The starting design is a nanobody of 113 residues, modelled against a bacterial polymerase beta nucleotidyltransferase domain-containing protein. All structures and binding outcomes here come from computation, with no experiment behind them. Residues are numbered sequentially along each chain, not by an antibody scheme.

Target: MGAVDTAIENRARAAVKVLSRFGAVRAAYLFGSHVEGAPDEWSDIDVAVFMEGIEEWDIHQHVAAMALVMAKVGSDVETHLFPVSSLDNPPRASFAQYILRHGIRIFEQQ

Starting nanobody: QVQLQESGGGLVQAGGSLRLSCAASGNTPYLRLLGWYRQAPGKEREFVAAITRSGSTHYADSVKGRFTISRDNAKNTVYLQMNSLKPEDTAVYYCASMDDEYWGQGTQVTVSS

In silico complex, binder last:
């Protein structure tokens, strides 16, 4: 399935907006059951978020970002933070490359 | 920090099955997206399967329908059930944190014809 519900995309973009408070987001992709499968009312919204500087974050920054996304957007939105190098030069046959091939881009910094 | 310990590898005949386990420990944010890579001799490491904390699963085309990834969040353990094994599946299998690229030591899987 190539199209995703606008409400799902809007929820994913809300998570990107929250994460933008913690650093520059270069791109974000939806993946998982809403993109590749048959979602139900219990399906999480999986968002891959490619952020600058993520490899320098300590555990407290990760916890704070995760907590704020849960509080502002919802616990059913699961964000997965990737370094920008995985966006620009994804290793061949990596999961990042899988996401870039099969996911739906919902945000890109211009 | 994350520690990932694989087990369950071994020698099996083609058509057989193996179940790999990965015991994970460490800070919860690094344990959200877990999975498996594999590397055959002389080849680059390749994605095999991934599972999110909520249980969404993803597979490389070469293993879809034969392999099943699952997790037990209470034990912090991820499993890879490998059925209908082929000689082409011979590789070192690495448990990994897929978004932070933490890797285990690897476990050898050898599929004989």
């Amino acid at each position: 399935m190539g199209a995703v519900d606008t409400a799902i995309e809007n929820r994913a973009r809300a998570a990107v907006k929250v994460l933008s408070r913690f650093g520059a987001v270069r791109a974000a992709y939806l993946f998982g059951s809403h993109v590749e499968g048959a979602p139900d009312e219990w399906s999480d919204i999986d968002v891959a978020v490619f952020m600058e500087g993520i490899e320098e974050w300590d555990i407290h920054q990760h916890v704070a970002a995760m907590a704020l996304v849960m509080a502002k957007v919802g616990s059913d939105v699961e964000t997965h933070l990737f370094p920008v190098s995985s966006l620009d030069n994804p290793p061949r046959a990596s999961f990042a490359q899988y996401i870039l091939r099969h996911g739906i881009r919902i945000f890109e910094q211009q | 920090q994350v520690q990932l310990q694989e087990s369950g590898g071994g020698l099996v005949q083609a058509g057989g099955s193996l179940r790999l386990s990965c015991a994970a420990s460490g800070n919860t944010p690094y344990l959200r997206l877990l999975g498996w890579y594999r590397q055959a001799p002389g080849k680059e490491r390749e994605f095999v399967a991934a599972i999110t904390r909520s249980g969404s699963t993803h597979y490389a085309d070469s293993v879809k329908g034969r392999f099943t990834i699952s997790r037990d969040n209470a034990k912090n353990t991820v499993y890879l059930q490998m059925n209908s094994l082929k000689p082409e599946d011979t590789a070192v299998y690495y448990c990994a944190s897929m978004d932070d690229e933490y890797w285990g030591q690897g476990t050898q899987v050898t599929v004989s014809s």

The nanobody's CDR1 lies along a target helix bearing I59, H62 and M66, and reaches the strand residues H80 and F82. CDR2 meets the target's acidic D44, D46 and E78, while CDR3 touches its F82 and F95. The framework takes part too: binder Y37 and F47 lie against the target's A93 to Y98 stretch, and binder E44 pairs with target R92.

The first mutant, L33→R in CDR1, is predicted to bind far more weakly than the starting design. The leucine rests against target H80, F82 and F95, and with arginine no reliable binding pose emerges. A long, charged side chain probably cannot settle among these rings.

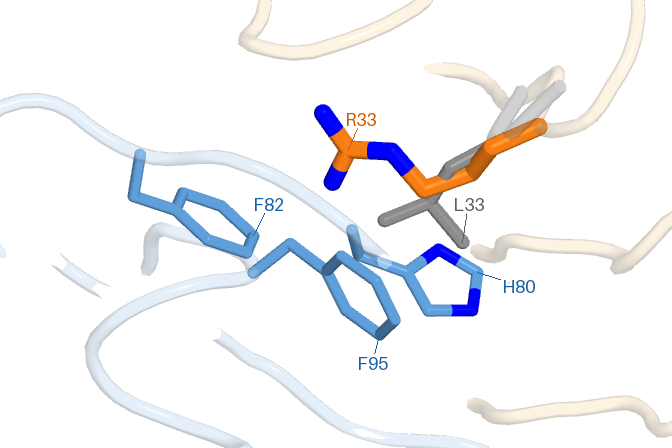
L33→R beside target H80, F82 and F95, with the old side chain gray, the new one orange and target residues blue. Dashes in these pictures mark polar contacts in a single prediction; some don't hold up in repeat predictions, and the text doesn't count them.

R32→L, also in CDR1, is expected to leave affinity about intact. The arginine touches target M66 and hydrogen-bonds to the backbone of T79, whereas leucine finds no lasting partner. Neighboring contacts rearrange, with binder L31 taking up M66, which may offset the loss. The starting design remains the current lead.

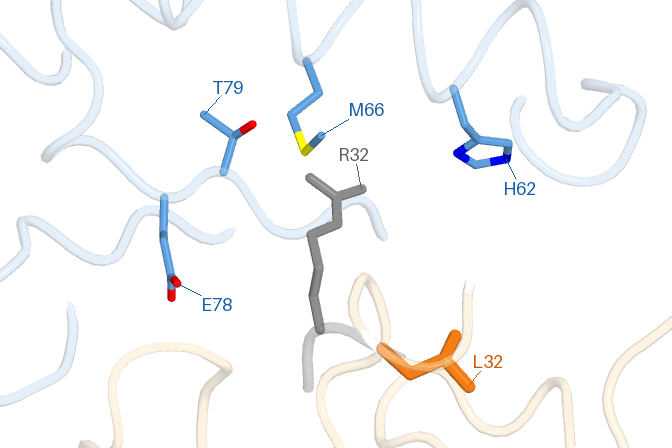
R32→L with target H62, M66, E78 and T79.

The D99→N mutant, edited in CDR3, forms a tighter predicted complex and becomes the current lead. Asparagine keeps the contact with target F82 and adds a hydrogen bond to the backbone of L81. Its amide can donate a hydrogen bond where a carboxylate cannot, which plausibly outweighs the CDR2 bonds lost to target D44 and D46.

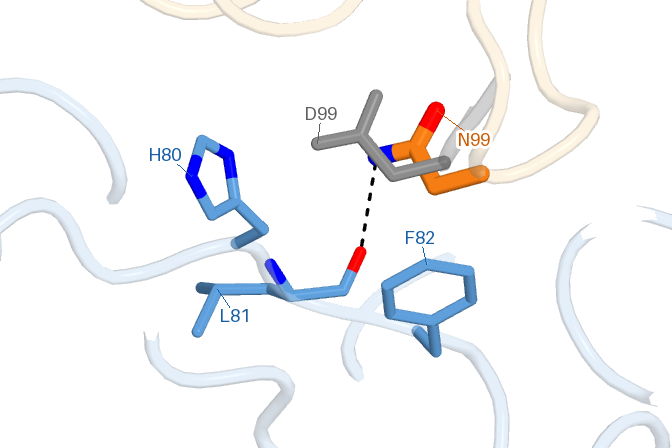
D99→N with target H80, L81 and F82.

In silico, Y30→A in CDR1 together with A50→V, R53→K and S54→A in CDR2 should lower affinity. Binder position 30 lets go of target I59 and H62, position 53 trades a salt bridge with E78 for a backbone hydrogen bond, and A54 only grazes D44 and E78. The valine still meets target F95. These losses may add up, but no single edit can be blamed.

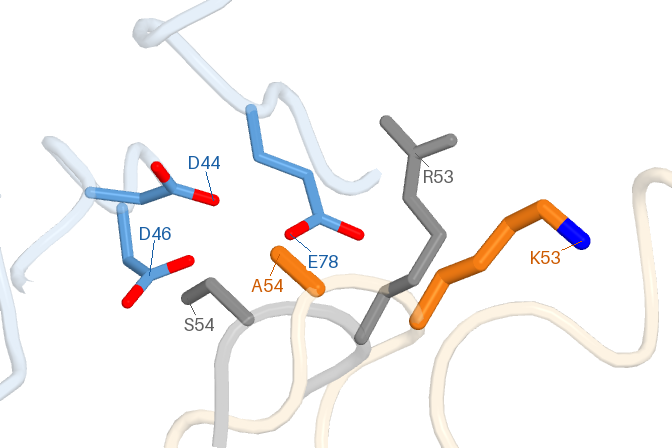
S54→A and R53→K with target D44, D46 and E78.

For N27→K and P29→T in CDR1, combined with T52→E and S56→D in CDR2, the prediction is much weaker binding. The original CDR1 pair lies on the target's I59 helix and the CDR2 pair near its D46, but the mutant cannot be placed with confidence. Bringing carboxylates up to an acidic patch is a plausible cause, though the edits are not separated.

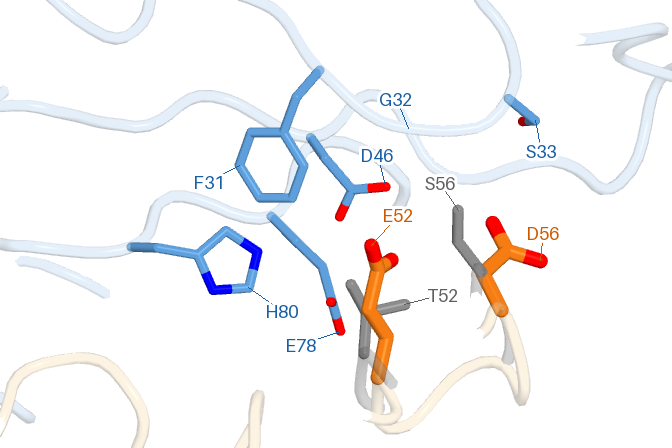
T52→E and S56→D with target G32, S33, D46, E78 and H80.

S56→L alone is expected to lower affinity sharply. The serine sits at the edge of contact with target G32, S33 and D46. Leucine leans on G32, and binder T52 loses touch with D46, suggesting that a bulky, nonpolar group fits poorly in this polar corner.

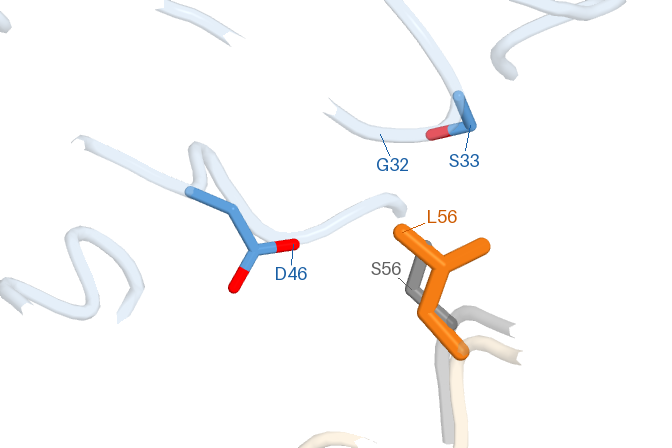
S56→L with target G32, S33 and D46.

The complex with the S56→G mutant is modelled as less tight than that of the current lead. Glycine gives up even the serine's light contacts. Taken with the leucine result, this suggests that the site prefers a small polar side chain, although glycine may also loosen the loop.

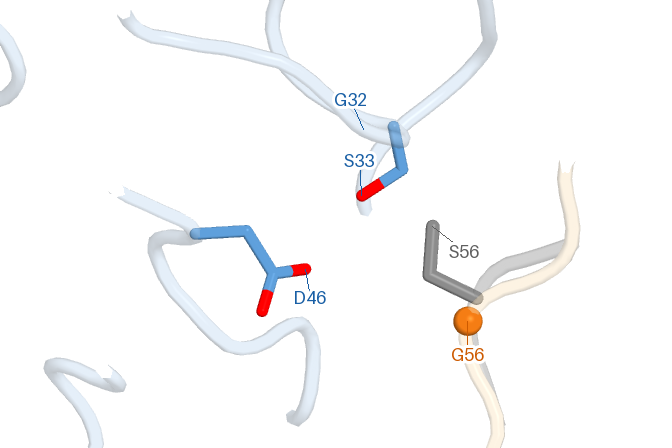
S56→G with target G32, S33 and D46.

By computation, A50→L in CDR2 should hardly alter affinity. Both side chains touch target F95, but with leucine the pose shifts and CDR1 redistributes its contacts along the I59 helix. The extra bulk seems to be accommodated without benefit, and alanine stays.

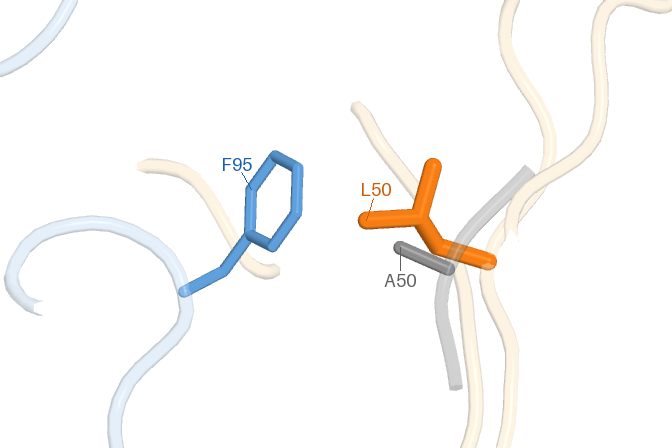
A50→L with target F95.

With R53→Y in CDR2, predicted binding is essentially unchanged. The salt bridge to target E78 gives way to a backbone hydrogen bond, while binder S54 and S56 regain their bonds to target D44 and D46. The positive charge appears dispensable, though the edit is not kept.

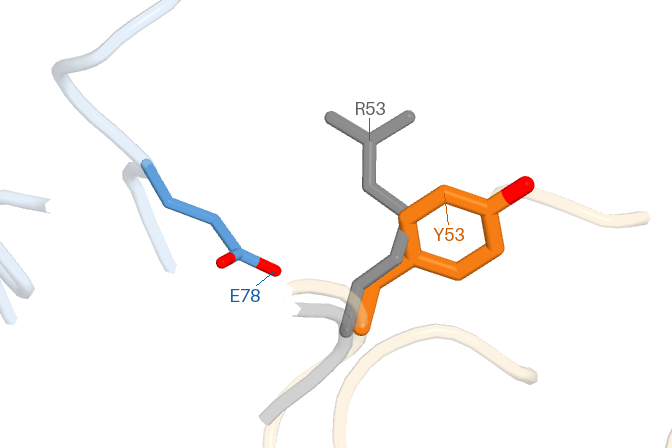
R53→Y with target E78.

H58→E in CDR2 is expected to raise affinity, and it joins N99 in the current lead. The histidine contacts target F31, G32, F95 and Y98 and hydrogen-bonds to E36. Glutamate stays against the aromatic rings and bonds to target Y98 and the G32 backbone, while binder S56 recovers its bond to D46. These gains may outweigh the like charge now close to target E36.

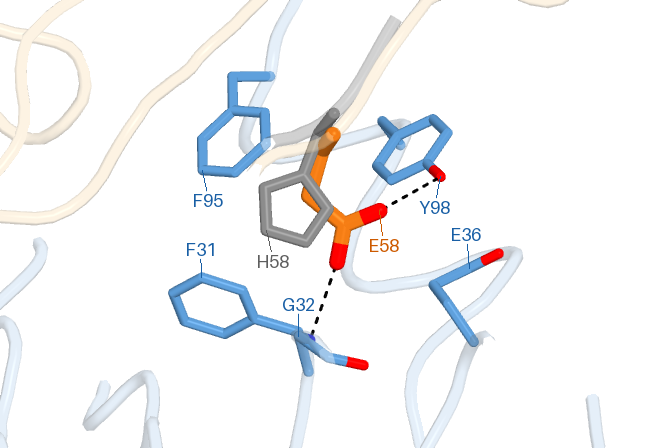
H58→E with target F31, G32, E36, F95 and Y98.

The mutant carrying L33→M in CDR1, T52→R in CDR2, and M98→Y and N99→V in CDR3 is predicted to bind far less tightly. No dependable pose is found. The replaced residues together cover target F31, D46, H80, F82 and F95, and valine lacks the amide that bonds to L81. Crowding and the missing bond could both contribute, but their shares are unknown.

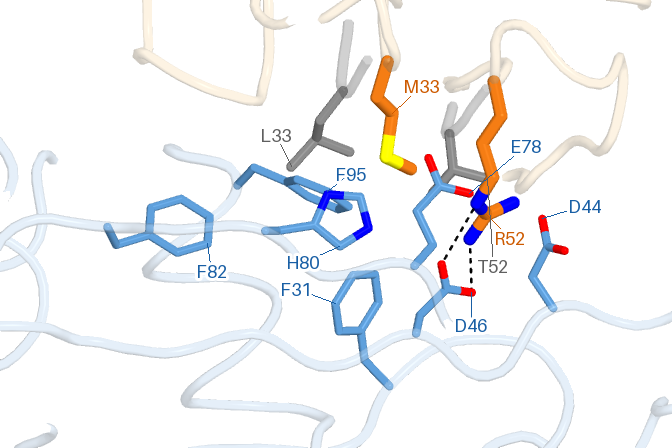
T52→R and L33→M with target F31, D46, E78, H80, F82 and F95.

In silico, S54→Y in CDR2 should lower affinity greatly. The serine hydrogen-bonds to target D44 and E78, while tyrosine merely rests against D44. Its hydroxyl probably lies too far from the backbone to serve these carboxylates, and a regained salt bridge between binder E44 and target R92 does not compensate.

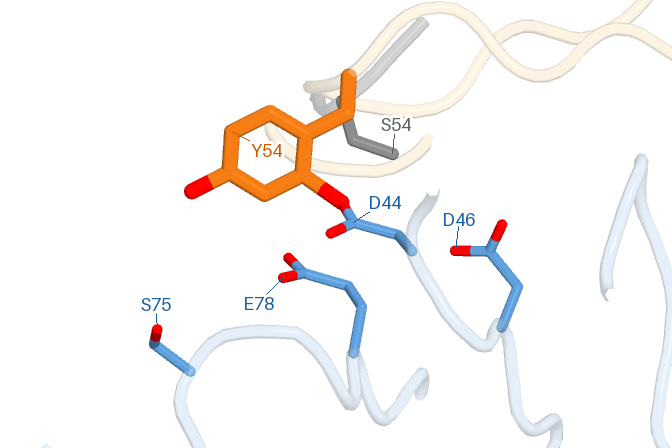
S54→Y with target D44, D46, S75 and E78.

For E58→N, the computed verdict is little change, so the current lead keeps glutamate. Asparagine retains only the contacts with target F95 and Y98. It gives up the glutamate's hydrogen bonds but also removes the like charge beside target E36, and the effects may roughly cancel.

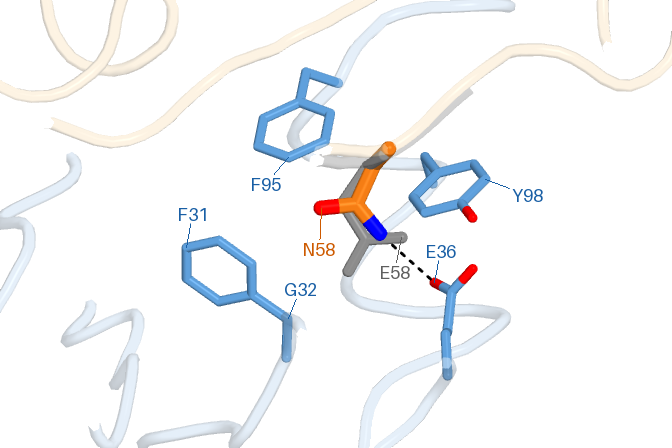
E58→N with target F31, G32, E36, F95 and Y98.

R53→W is expected to leave affinity much as it is, and is not adopted here. In the current lead the arginine only brushes target E78, and tryptophan engages it through a backbone hydrogen bond. As with tyrosine, the side chain itself seems to matter little.

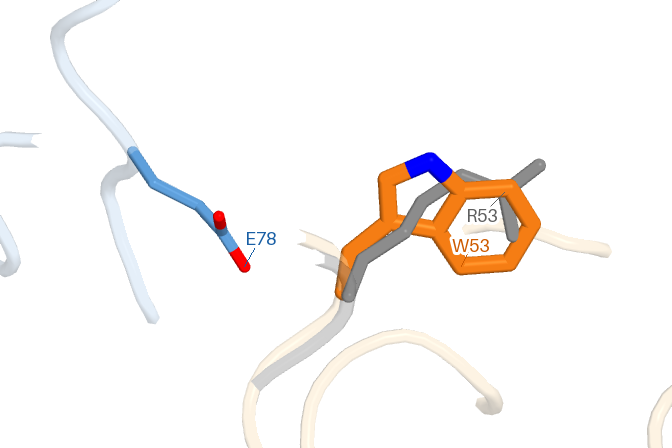
R53→W with target E78.

The A50→G mutant forms a much weaker predicted complex. Removing the methyl group ends the contact with target F95. Since leucine is tolerated here, the position seems to need some nonpolar side chain rather than an exact size, though glycine's flexibility could add to the cost.

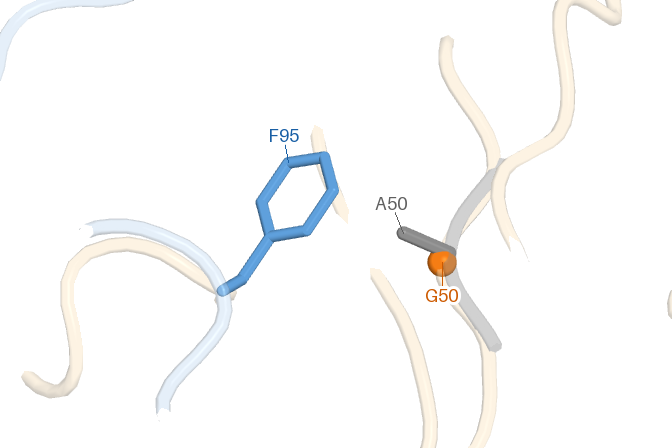
A50→G with target F95.

In the model, L33→F should cut affinity steeply. The leucine's contacts with target H80, F82 and F95 give way to an uncertain pose. With arginine also disfavored, a close steric fit is the likely explanation, and being hydrophobic is apparently not enough.

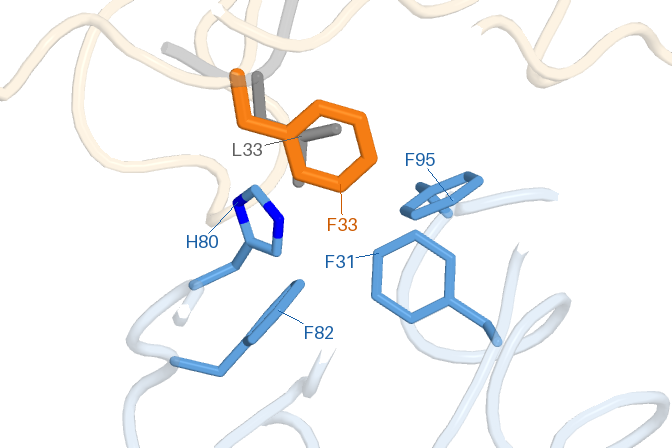
L33→F with target F31, H80, F82 and F95.

For P29→V in CDR1, R53→W and E58→N in CDR2, and E101→R in CDR3, predicted binding improves, and all four edits enter the current lead. Valine keeps the proline's contacts with target I59, H62 and M66 and adds V63. Arginine comes just within reach of target I54, E55 and H62, where the glutamate had no steady partner. Binder W53 and N58 behave as they do singly, when each makes little difference. That points toward V29, R101 or the combination, without isolating any of them.

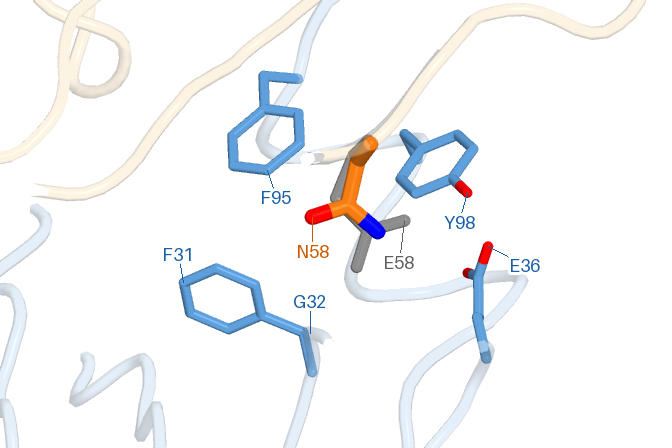
E58→N, one of this mutant's edits, with target F31, G32, E36, F95 and Y98.

V29→K is expected to lower affinity severely. Lysine hydrogen-bonds to the backbone of target I54 and still touches H62, but abandons I59, V63 and M66. The new bond is probably poor compensation for uncovering this largely nonpolar helix face.

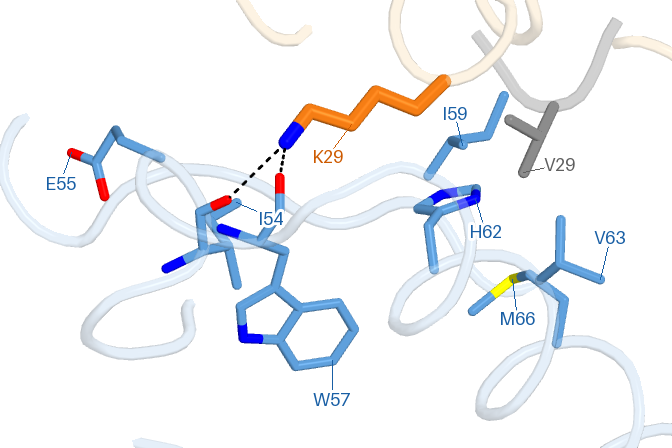
V29→K with target I54, I59, H62, V63 and M66.

The best design overall therefore carries P29→V, R53→W, H58→N, D99→N and E101→R. It has a confidently modelled interface and is predicted to bind far better than the start.

Final nanobody: QVQLQESGGGLVQAGGSLRLSCAASGNTVYLRLLGWYRQAPGKEREFVAAITWSGSTNYADSVKGRFTISRDNAKNTVYLQMNSLKPEDTAVYYCASMNDRYWGQGTQVTVSS

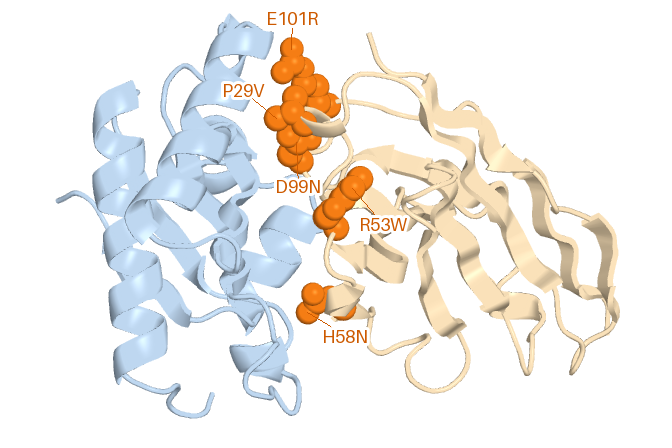
The final complex, with the target pale blue, the binder pale orange and the side chains that differ from the start as orange spheres.

The predictions favor a binder that covers the target's aromatic patch of F31, H80, F82 and F95 with well-fitted nonpolar side chains. That means leucine at binder position 33 and at least a methyl group at 50, supported by Y37, F47 and M98, whose individual contributions are untested. On the target's I59 to M66 helix face, they favor a compact nonpolar residue such as valine at binder position 29.

Among the polar contacts, the models prefer serines at binder positions 54 and 56, facing target D44, D46 and E78, and asparagine at 99, bonding to the target's L81 backbone. Glutamate or asparagine serves at binder position 58, while 32 and 53 tolerate the replacements tried. The changes to avoid are arginine or phenylalanine at 33, lysine at 29, bulky residues at 54 or 56, and glycine at 50 or 56. Added negative charge beside target D46 is also suspect, though it appears only in combination with other edits.